# Side-chain swaps in a nanobody against a RiboL-PSP-HEPN protein

The target, a RiboL-PSP-HEPN domain-containing protein from Actinomycetes (possibly a single domain of it): MTSRGRAEVARRKQRLTSLFKTIDGADLSGELISHYSRYLCILTSGFVEQSVKELVTEYCRKRSSEPIQRYVGSQLKKLRNIDSEKLKQLIESFSVEWWREISEKYPDQLESIGSIATVRNNVSHGGDTGITMSTMLQYFNDACILMDKLSEVFDPE

The starting nanobody, numbered sequentially along its chain: QVQLVESGGGLVQAGGSLRLSCTASGYSVSDFVMAWYRQAPGKERELVAAIFNDGSTGYADSVKGRFTISRDNTKNTVSLQMDSLKPEDTAVYYCNAEPPDLSSPIDGPFWGQGTQVTVSS

Computed backbone of the complex, before any changes:
């Protein structure tokens, strides 16, 4: 029986996977692909952000009192556009050893999380990005791998 | 609960025009990436046109230059003006709404029920 944290990660992953397949498989103009690539970057950033928040929330729900859950929830509301540094700070606040393992085993995925955050910031400020559909597929795959690892850490079966 | 209702479909001769309309309730169309898809008999649903939060638009190659997507925030509608229609444009056309990002509590995607467009030769 899947817990709430894993279930929310899986639901968001499945939904976003379906959209990636639709756009990647379509015969679209370069302009439309470019717009969708930027949009998909925003969605992928949101997938990371919401997955992290839901996993940490579930972890605390199972292991702490209501006042602590409320405090953690208030801190998670401040967390936006997660990059590798923000993820480091969050994970190290629970365990330096958890971060050591993640950073040693998932350097490419962490790099992709940082790239997603950078592109999202550029898009939000009206910047033109050269982000391609191919690159976004790679970033999304890396994000999925990392969120699966965080699911093991924060919402173990 | 976003609800999408399409209208404006029908039968038209090749070379003719139709204007499809999609009215949203529950949320503003400007909060979503709004799109038109179509599905011909025996084919997969395909993306036709989209309008993004910043007003940018894009089209499938097969309809570019003939179709125009637009948004009217006052009426909370998204429209697809279809000119120079061809028999291969015959399909059920669906309005689609995708949320601006996944950090929002707004869920999706949302789909209308579809409106039939038939282009006779």
């Amino acid at each position: 029986m899947t817990s709430r944290g894993r279930a929310e990660v899986a639901r968001r992953k499945q939904r976003l996977t379906s959209l990636f397949k639709t756009i990647d498989g379509a015969d679209l103009s370069g302009e439309l692909i470019s717009h969708y690539s930027r949009y998909l970057c925003i969605l992928t950033s949101g997938f990371v952000e919401q997955s992290v928040k839901e996993l940490v929330t579930e972890y605390c729900r199972k292991r702490s009192s209501e006042p602590i859950q409320r405090y953690v929830g208030s801190q998670l509301k401040k967390l936006r556009n997660i990059d590798s540094e923000k993820l480091k700070q969050l994970i190290e606040s629970f365990s330096v050893e958890w971060w050591r393992e993640i950073s040693e085993k998932y350097p490419d995925q962490l790099e992709s999380i940082g790239s997603i955050a950078t592109v999202r910031n550029n898009v939000s400020h009206g910047g033109d990005t050269g982000i391609t559909m191919s690159t976004m597929l790679q970033y999304f795959n890396d994000a999925c791998i990392l969120m699966d690892k965080l699911s093991e850490v924060f919402d173990p079966e | 609960q976003v609800q999408l209702v399409e209208s404006g479909g029908g039968l038209v001769q090749a070379g003719g025009s139709l204007r499809l309309s999609c009215t949203a309730s529950g949320y503003s169309v400007s909060d979503f990436v709004m799109a038109w898809y179509r599905q011909a008999p025996g084919k997969e649903r395909e993306l036709v046109a989209a309008i993004f939060n910043d007003g940018s638009t894009g089209y499938a190659d097969s309809v570019k230059g003939r179709f125009t997507i637009s948004r009217d925030n006052t009426k909370n509608t998204v429209s697809l003006q279809m000119d120079s229609l061809k028999p291969e444009d015959t399909a059920v056309y669906y309005c689609n709404a995708e949320p601006p990002d996944l950090s929002s509590p707004i869920d999706g995607p949302f789909w209308g029920q579809g409106t039939q467009v038939t282009v006779s030769s």

Every structure and binding effect described here is computed, not measured.

## Mutant 1

The binder's swaps are glycine 58 to tryptophan in CDR2 and serine 103 to histidine in CDR3. Gly58 grazes the target's Leu32, and Ser103 rests against its Gln50. The predicted effect on the binder's hold is a much looser grip, so the parent sequence stays. No reliable pose emerges. Tryptophan may not fit where glycine sat, but histidine could also be responsible.

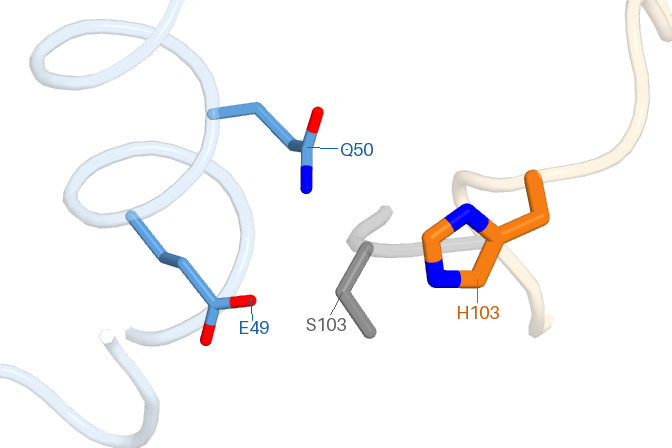
Serine 103 to histidine, overlaid on the parent's pose near Glu49 and Gln50, with the old side chain gray, the new one orange and target residues blue. Each close-up shows one of several predicted models, with close polar atoms joined by dashes; the text counts only contacts that most of the models share.

## Mutant 2

Valine 33 goes to phenylalanine in CDR1, and proline 99 to tryptophan in CDR3. Val33 packs against the target's Tyr39, while Pro99 lies against its Arg15 and makes a backbone hydrogen bond to Tyr39. This mutant is expected to lose much of its affinity and is dropped. Its placement is uncertain, perhaps because two larger rings crowd Tyr39.

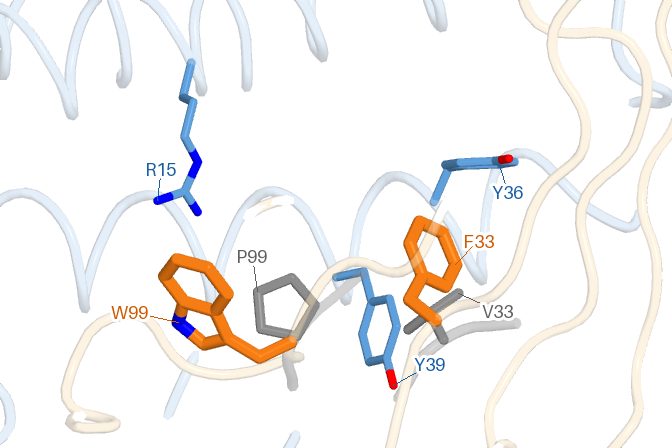
Proline 99 to tryptophan and valine 33 to phenylalanine, with the target's Arg15, Tyr36 and Tyr39.

## Mutant 3

Proline 99 goes to lysine and glycine 108 to aspartate. Both CDR3 residues meet the target's Arg15, Gly108 through a backbone hydrogen bond, and Pro99 also bonds to its Tyr39. The computed binding verdict: worsened, with the parent sequence retained.

Asp108 forms a salt bridge with Arg15, but the binder's Glu98 loses its own, and Lys99 only brushes Tyr39. The binder's Pro100 and Pro105 gain packing on the target's Tyr39 and Gln50, while its Leu47 and Leu102 leave the target's Leu32 and Phe47. The loop seems to rearrange, so the new salt bridge comes at a price.

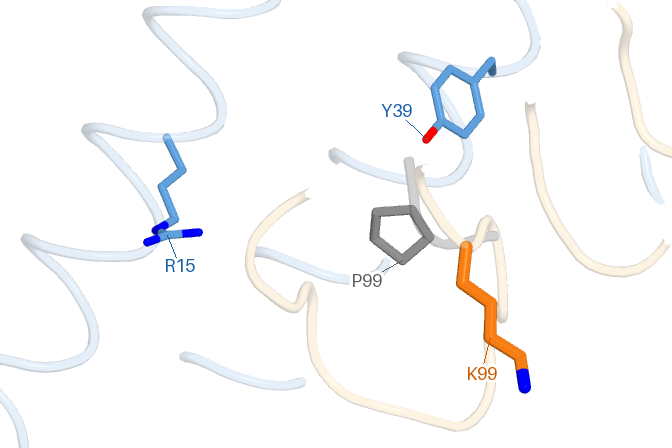
Proline 99 to lysine, with the target's Arg15 and Tyr39.

## Mutant 4

Serine 56 goes to glutamine, glycine 58 to phenylalanine and proline 99 to leucine. Ser56, in CDR2, packs against the target's His35; Gly58 sits by its Leu32, and Pro99 by its Arg15 and Tyr39. What these swaps do to predicted binding is weaken it sharply, and they are discarded. No dependable pose is found. All three add bulk, and their effects cannot be separated.

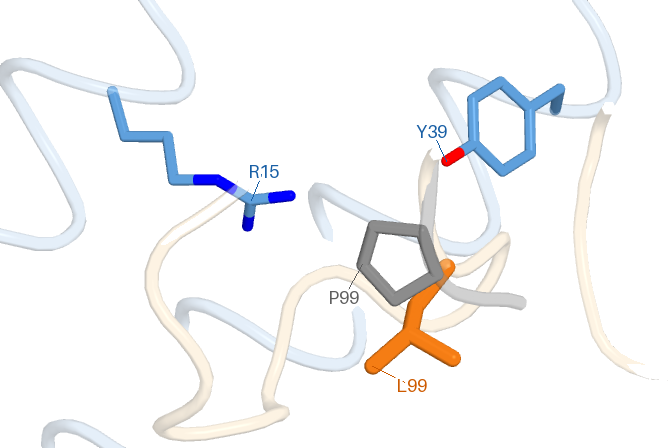
Proline 99 to leucine, overlaid on the parent's pose beside the target's Arg15 and Tyr39.

## Mutant 5

The swaps are serine 56 to alanine and serine 103 to valine, at positions touching the target's His35 and Gln50 respectively. The modelled hold becomes tighter, and this is the new parent sequence.

Ala56 still packs on His35, so that contact apparently needs no hydroxyl. Val103 lightly touches the target's Gly46, Glu49 and Gln50. In the framework, the binder's Asp61 gains hydrogen bonds to the backbone of the target's Asp27 and Ser29, while its Leu47 loses contact with the target's Leu32. A small shift in seating may explain the gain.

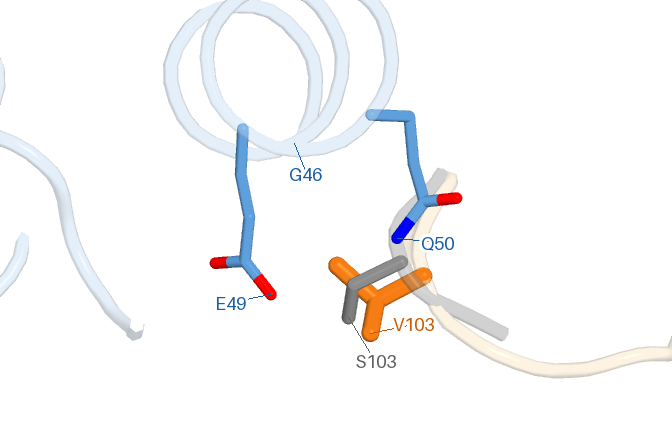
Serine 103 to valine, with the target's Gly46, Glu49 and Gln50.

## Mutant 6

Threonine 57 goes to serine, valine 103 to threonine and glycine 108 to glutamate. Thr57, in CDR2, skims the target's Glu31 and His35. Val103 skims its Gly46, Glu49 and Gln50, and Gly108 hydrogen-bonds to its Arg15. This mutant is predicted to gain affinity, and all three swaps carry forward.

Ser57 keeps the same light contacts, Thr103 packs against Glu49 and Gln50, and Glu108 just reaches Arg15. The binder's Leu102 picks up the target's Leu16, and its Asp107 gains a salt bridge to the target's Arg12. Threonine plausibly suits polar neighbors better than valine, and extra negative charge may complement the arginines, though neither effect is isolated.

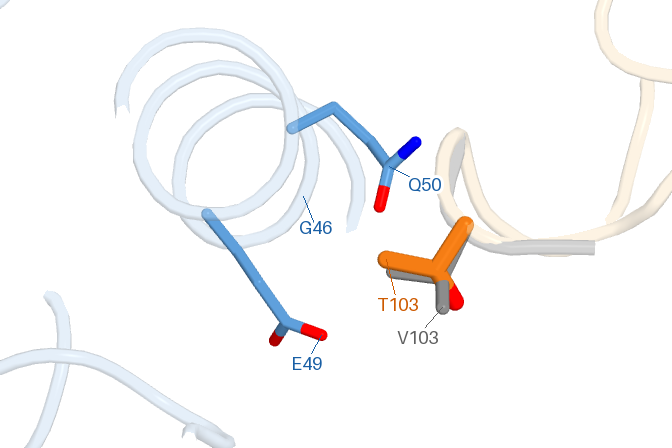
Valine 103 to threonine, with the target's Gly46, Glu49 and Gln50.

## Mutant 7

Glycine 58 and aspartate 101 both go to methionine. Gly58 borders the target's Leu32, while Asp101, in CDR3, packs on its Ile42 and forms a salt bridge with its Arg120. The predicted verdict: greatly worsened, leaving the parent sequence in place. The complex has no trustworthy pose. Methionine cannot replace the charge pairing at 101, and it may be too large at 58.

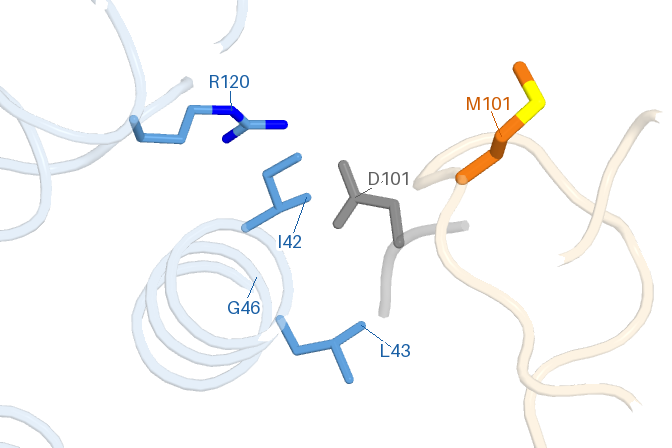
Aspartate 101 to methionine, overlaid on the parent's pose among the target's Ile42, Leu43, Gly46 and Arg120.

## Mutant 8

Phenylalanine 32 goes to leucine in CDR1, asparagine 53 to threonine in CDR2, and serine 104 to glycine in CDR3. None of the old residues touches the target consistently. Together the swaps strengthen computed binding and give a new parent sequence. Their replacements make no steady contact either, so the contacts do not explain the gain. An effect on loop shape is one possibility.

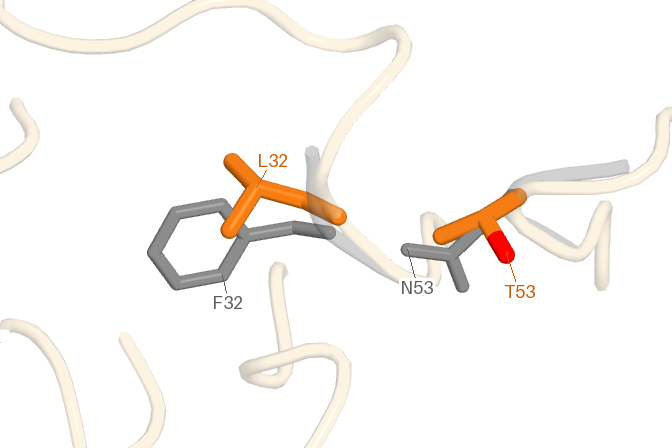
Phenylalanine 32 to leucine and asparagine 53 to threonine, with no target residue near enough to draw.

## Mutant 9

Alanine 56 and glycine 58 both go to leucine. Ala56 lies against the target's His35, and Gly58 grazes its Leu32. The predicted hold is far looser, so neither swap is kept. No credible pose results. Leucine might seem a natural partner for Leu32, but this stretch of CDR2 probably lies too close to the helix to accept it.

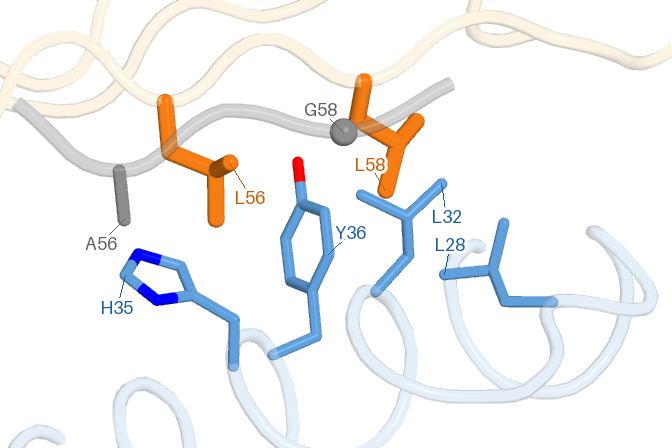
Glycine 58 to leucine and alanine 56 to leucine, with the target's Leu28, Leu32, His35 and Tyr36.

## Mutant 10

Glycine 58 goes to aspartate, proline 99 to methionine and proline 109 to aspartate. Gly58 neighbors the target's Leu32, Pro99 hydrogen-bonds to its Tyr39, and Pro109, in CDR3, packs on its Arg15. The mutant is expected to lose a great deal of affinity and is set aside. Its pose is unresolved. Asp109 could in principle pair with Arg15, but removing two prolines may loosen CDR3, and Asp58 would put a charge near the target's Glu31.

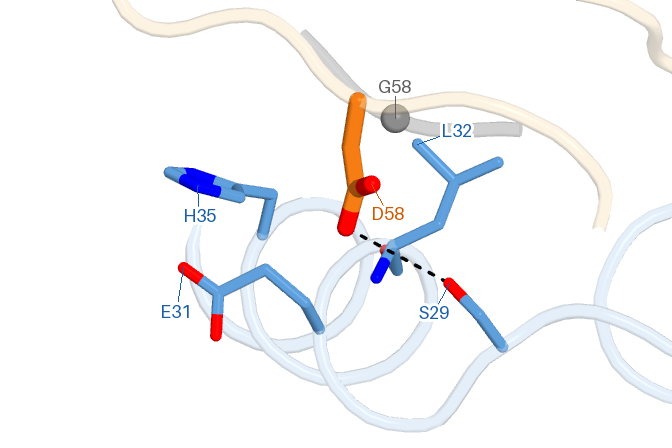
Glycine 58 to aspartate, with the target's Ser29, Glu31, Leu32 and His35.

## Mutant 11

Alanine 35 goes to tyrosine, phenylalanine 52 to glutamine and proline 100 to aspartate. Ala35, in CDR1, brushes the target's Tyr36. Phe52, in CDR2, packs against its Leu32, His35, Tyr36 and Tyr39, and Pro100 lightly touches its Tyr39, Ile42 and Leu43. The modelled verdict: much worsened, and the parent sequence stands. No pose can be trusted. Two polar replacements face a largely hydrophobic surface, a likely mismatch, and the new tyrosine may add crowding.

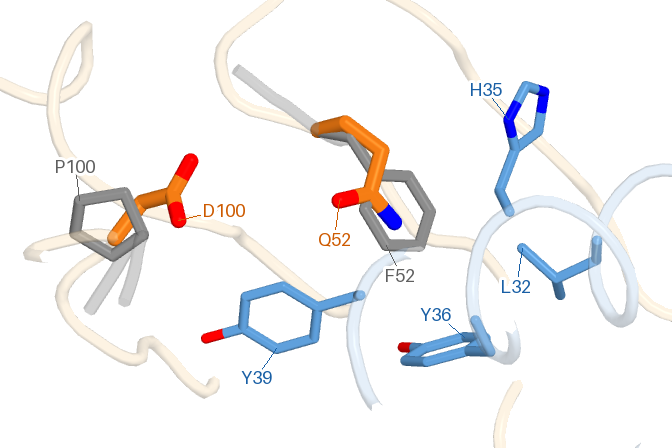
Phenylalanine 52 to glutamine and proline 100 to aspartate, with the target's Leu32, His35, Tyr36 and Tyr39.

## Mutant 12

Glycine 58 goes to asparagine, proline 99 to isoleucine and proline 109 to valine. The old residues meet the target's Leu32, Tyr39 and Arg15 respectively. These swaps weaken predicted binding severely and are not adopted. The binder finds no convincing placement. Isoleucine and valine preserve hydrophobic character but lack proline's backbone restraint, which may matter here, as may the added side chain at 58.

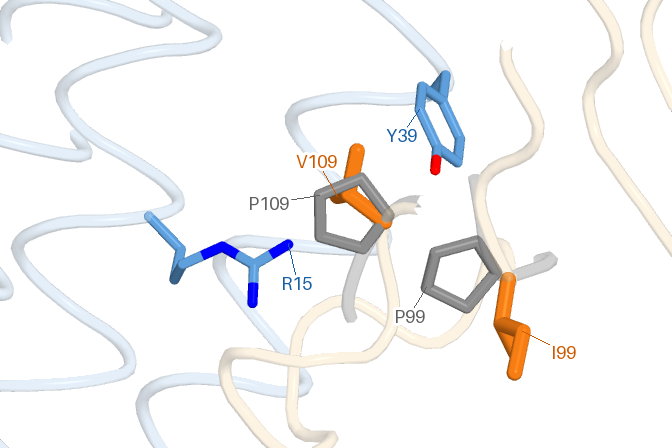
Proline 99 to isoleucine and proline 109 to valine, overlaid on the parent's pose with the target's Arg15 and Tyr39.

## Mutant 13

The swaps are phenylalanine 52 to threonine and glutamate 108 to tyrosine. Phe52 spans the target's Leu32, His35, Tyr36 and Tyr39, and in the current parent Glu108 forms a salt bridge with its Arg11. The computed hold is much looser, so the parent sequence remains. Thr52 only grazes His35, and Tyr108 only grazes the target's Arg15. Losing both the aromatic packing and the charge pair probably accounts for the drop.

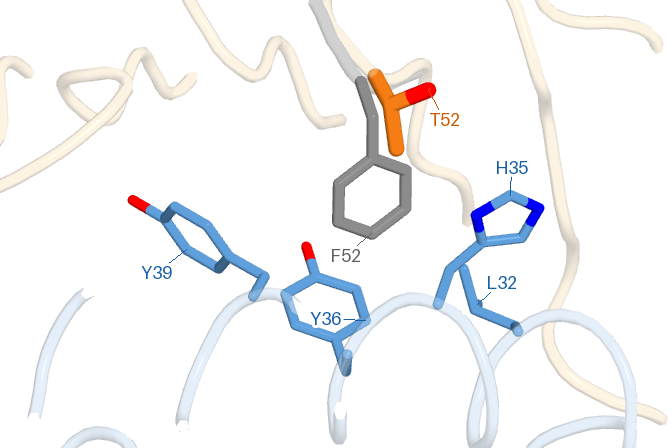
Phenylalanine 52 to threonine, with the target's Leu32, His35, Tyr36 and Tyr39.

## Mutant 14

Phenylalanine 52 goes to isoleucine, aspartate 107 to asparagine and glutamate 108 to proline. Phe52 covers the patch around the target's Tyr36. Both acidic residues pair with the target's Arg11, and Asp107 also pairs with its Arg12. This mutant is predicted to lose affinity heavily and is left behind. It yields no reliable pose. Both negative charges are gone, and isoleucine, though hydrophobic, may be a poor substitute for a flat ring.

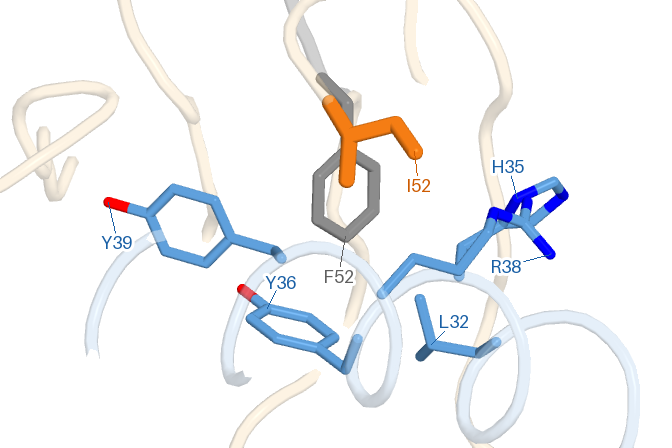
Phenylalanine 52 to isoleucine, with the target's Leu32, His35, Tyr36, Arg38 and Tyr39.

## Mutant 15

Phenylalanine 52 goes to tryptophan and threonine 103 to tyrosine. Phe52 packs on the target's Leu32, His35, Tyr36 and Tyr39, and Thr103 on its Glu49. The predicted verdict: greatly worsened, and the swaps are dropped.

Tyr103 still meets Glu49, and Trp52 keeps the old partners except Tyr39. However, the binder's Ala56 leaves His35, and its Tyr59 and Asp61 lose their backbone-to-backbone bonds to the target's Ser29 and Asp27. The larger rings may lever this edge of the binder away.

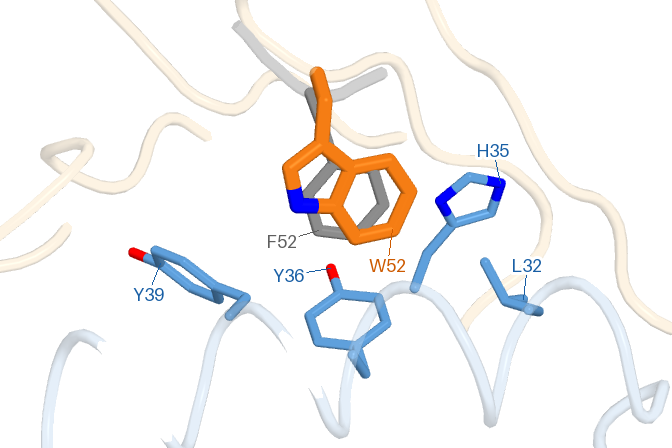
Phenylalanine 52 to tryptophan, with the target's Leu32, His35, Tyr36 and Tyr39.

## What the target wants

The best design is mutant 8, with a confidently modelled interface and far better predicted binding than the start. It carries Leu32, Thr53, Ala56, Ser57, Thr103, Gly104 and Glu108.

Its sequence: QVQLVESGGGLVQAGGSLRLSCTASGYSVSDLVMAWYRQAPGKERELVAAIFTDGASGYADSVKGRFTISRDNTKNTVSLQMDSLKPEDTAVYYCNAEPPDLTGPIDEPFWGQGTQVTVSS

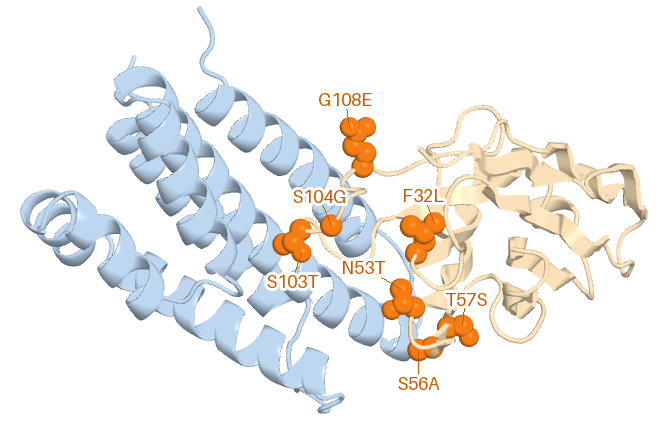
The final complex, with the target pale blue, the binder pale orange and the side chains that differ from the start as orange spheres.

The predictions favor hydrophobic packing around the target's Tyr36 and Tyr39, supplied by the binder's Phe52, Val33, Leu47 and Ala50. They also favor a leucine at binder position 102, against the target's Leu16, Leu43, Gly46 and Phe47, with a modest polar threonine at 103 beside the target's Glu49.

At the edges, they favor acidic binder residues at 107 and 108 facing the target's Arg11 and Arg12, and Pro109 against its Arg15. The binder's Tyr59 and Asp61 hydrogen-bond to the target's Asp27–Ser29 loop, and its Lys64 pairs with the target's Glu31.

The predictions argue against bulk at binder position 56 and against replacing its Gly58, Pro99 or Phe52. Every mutant that alters one of those three fares worse, though always alongside other swaps. The favored binder keeps CDR2 small around that one phenylalanine and preserves the prolines of CDR3.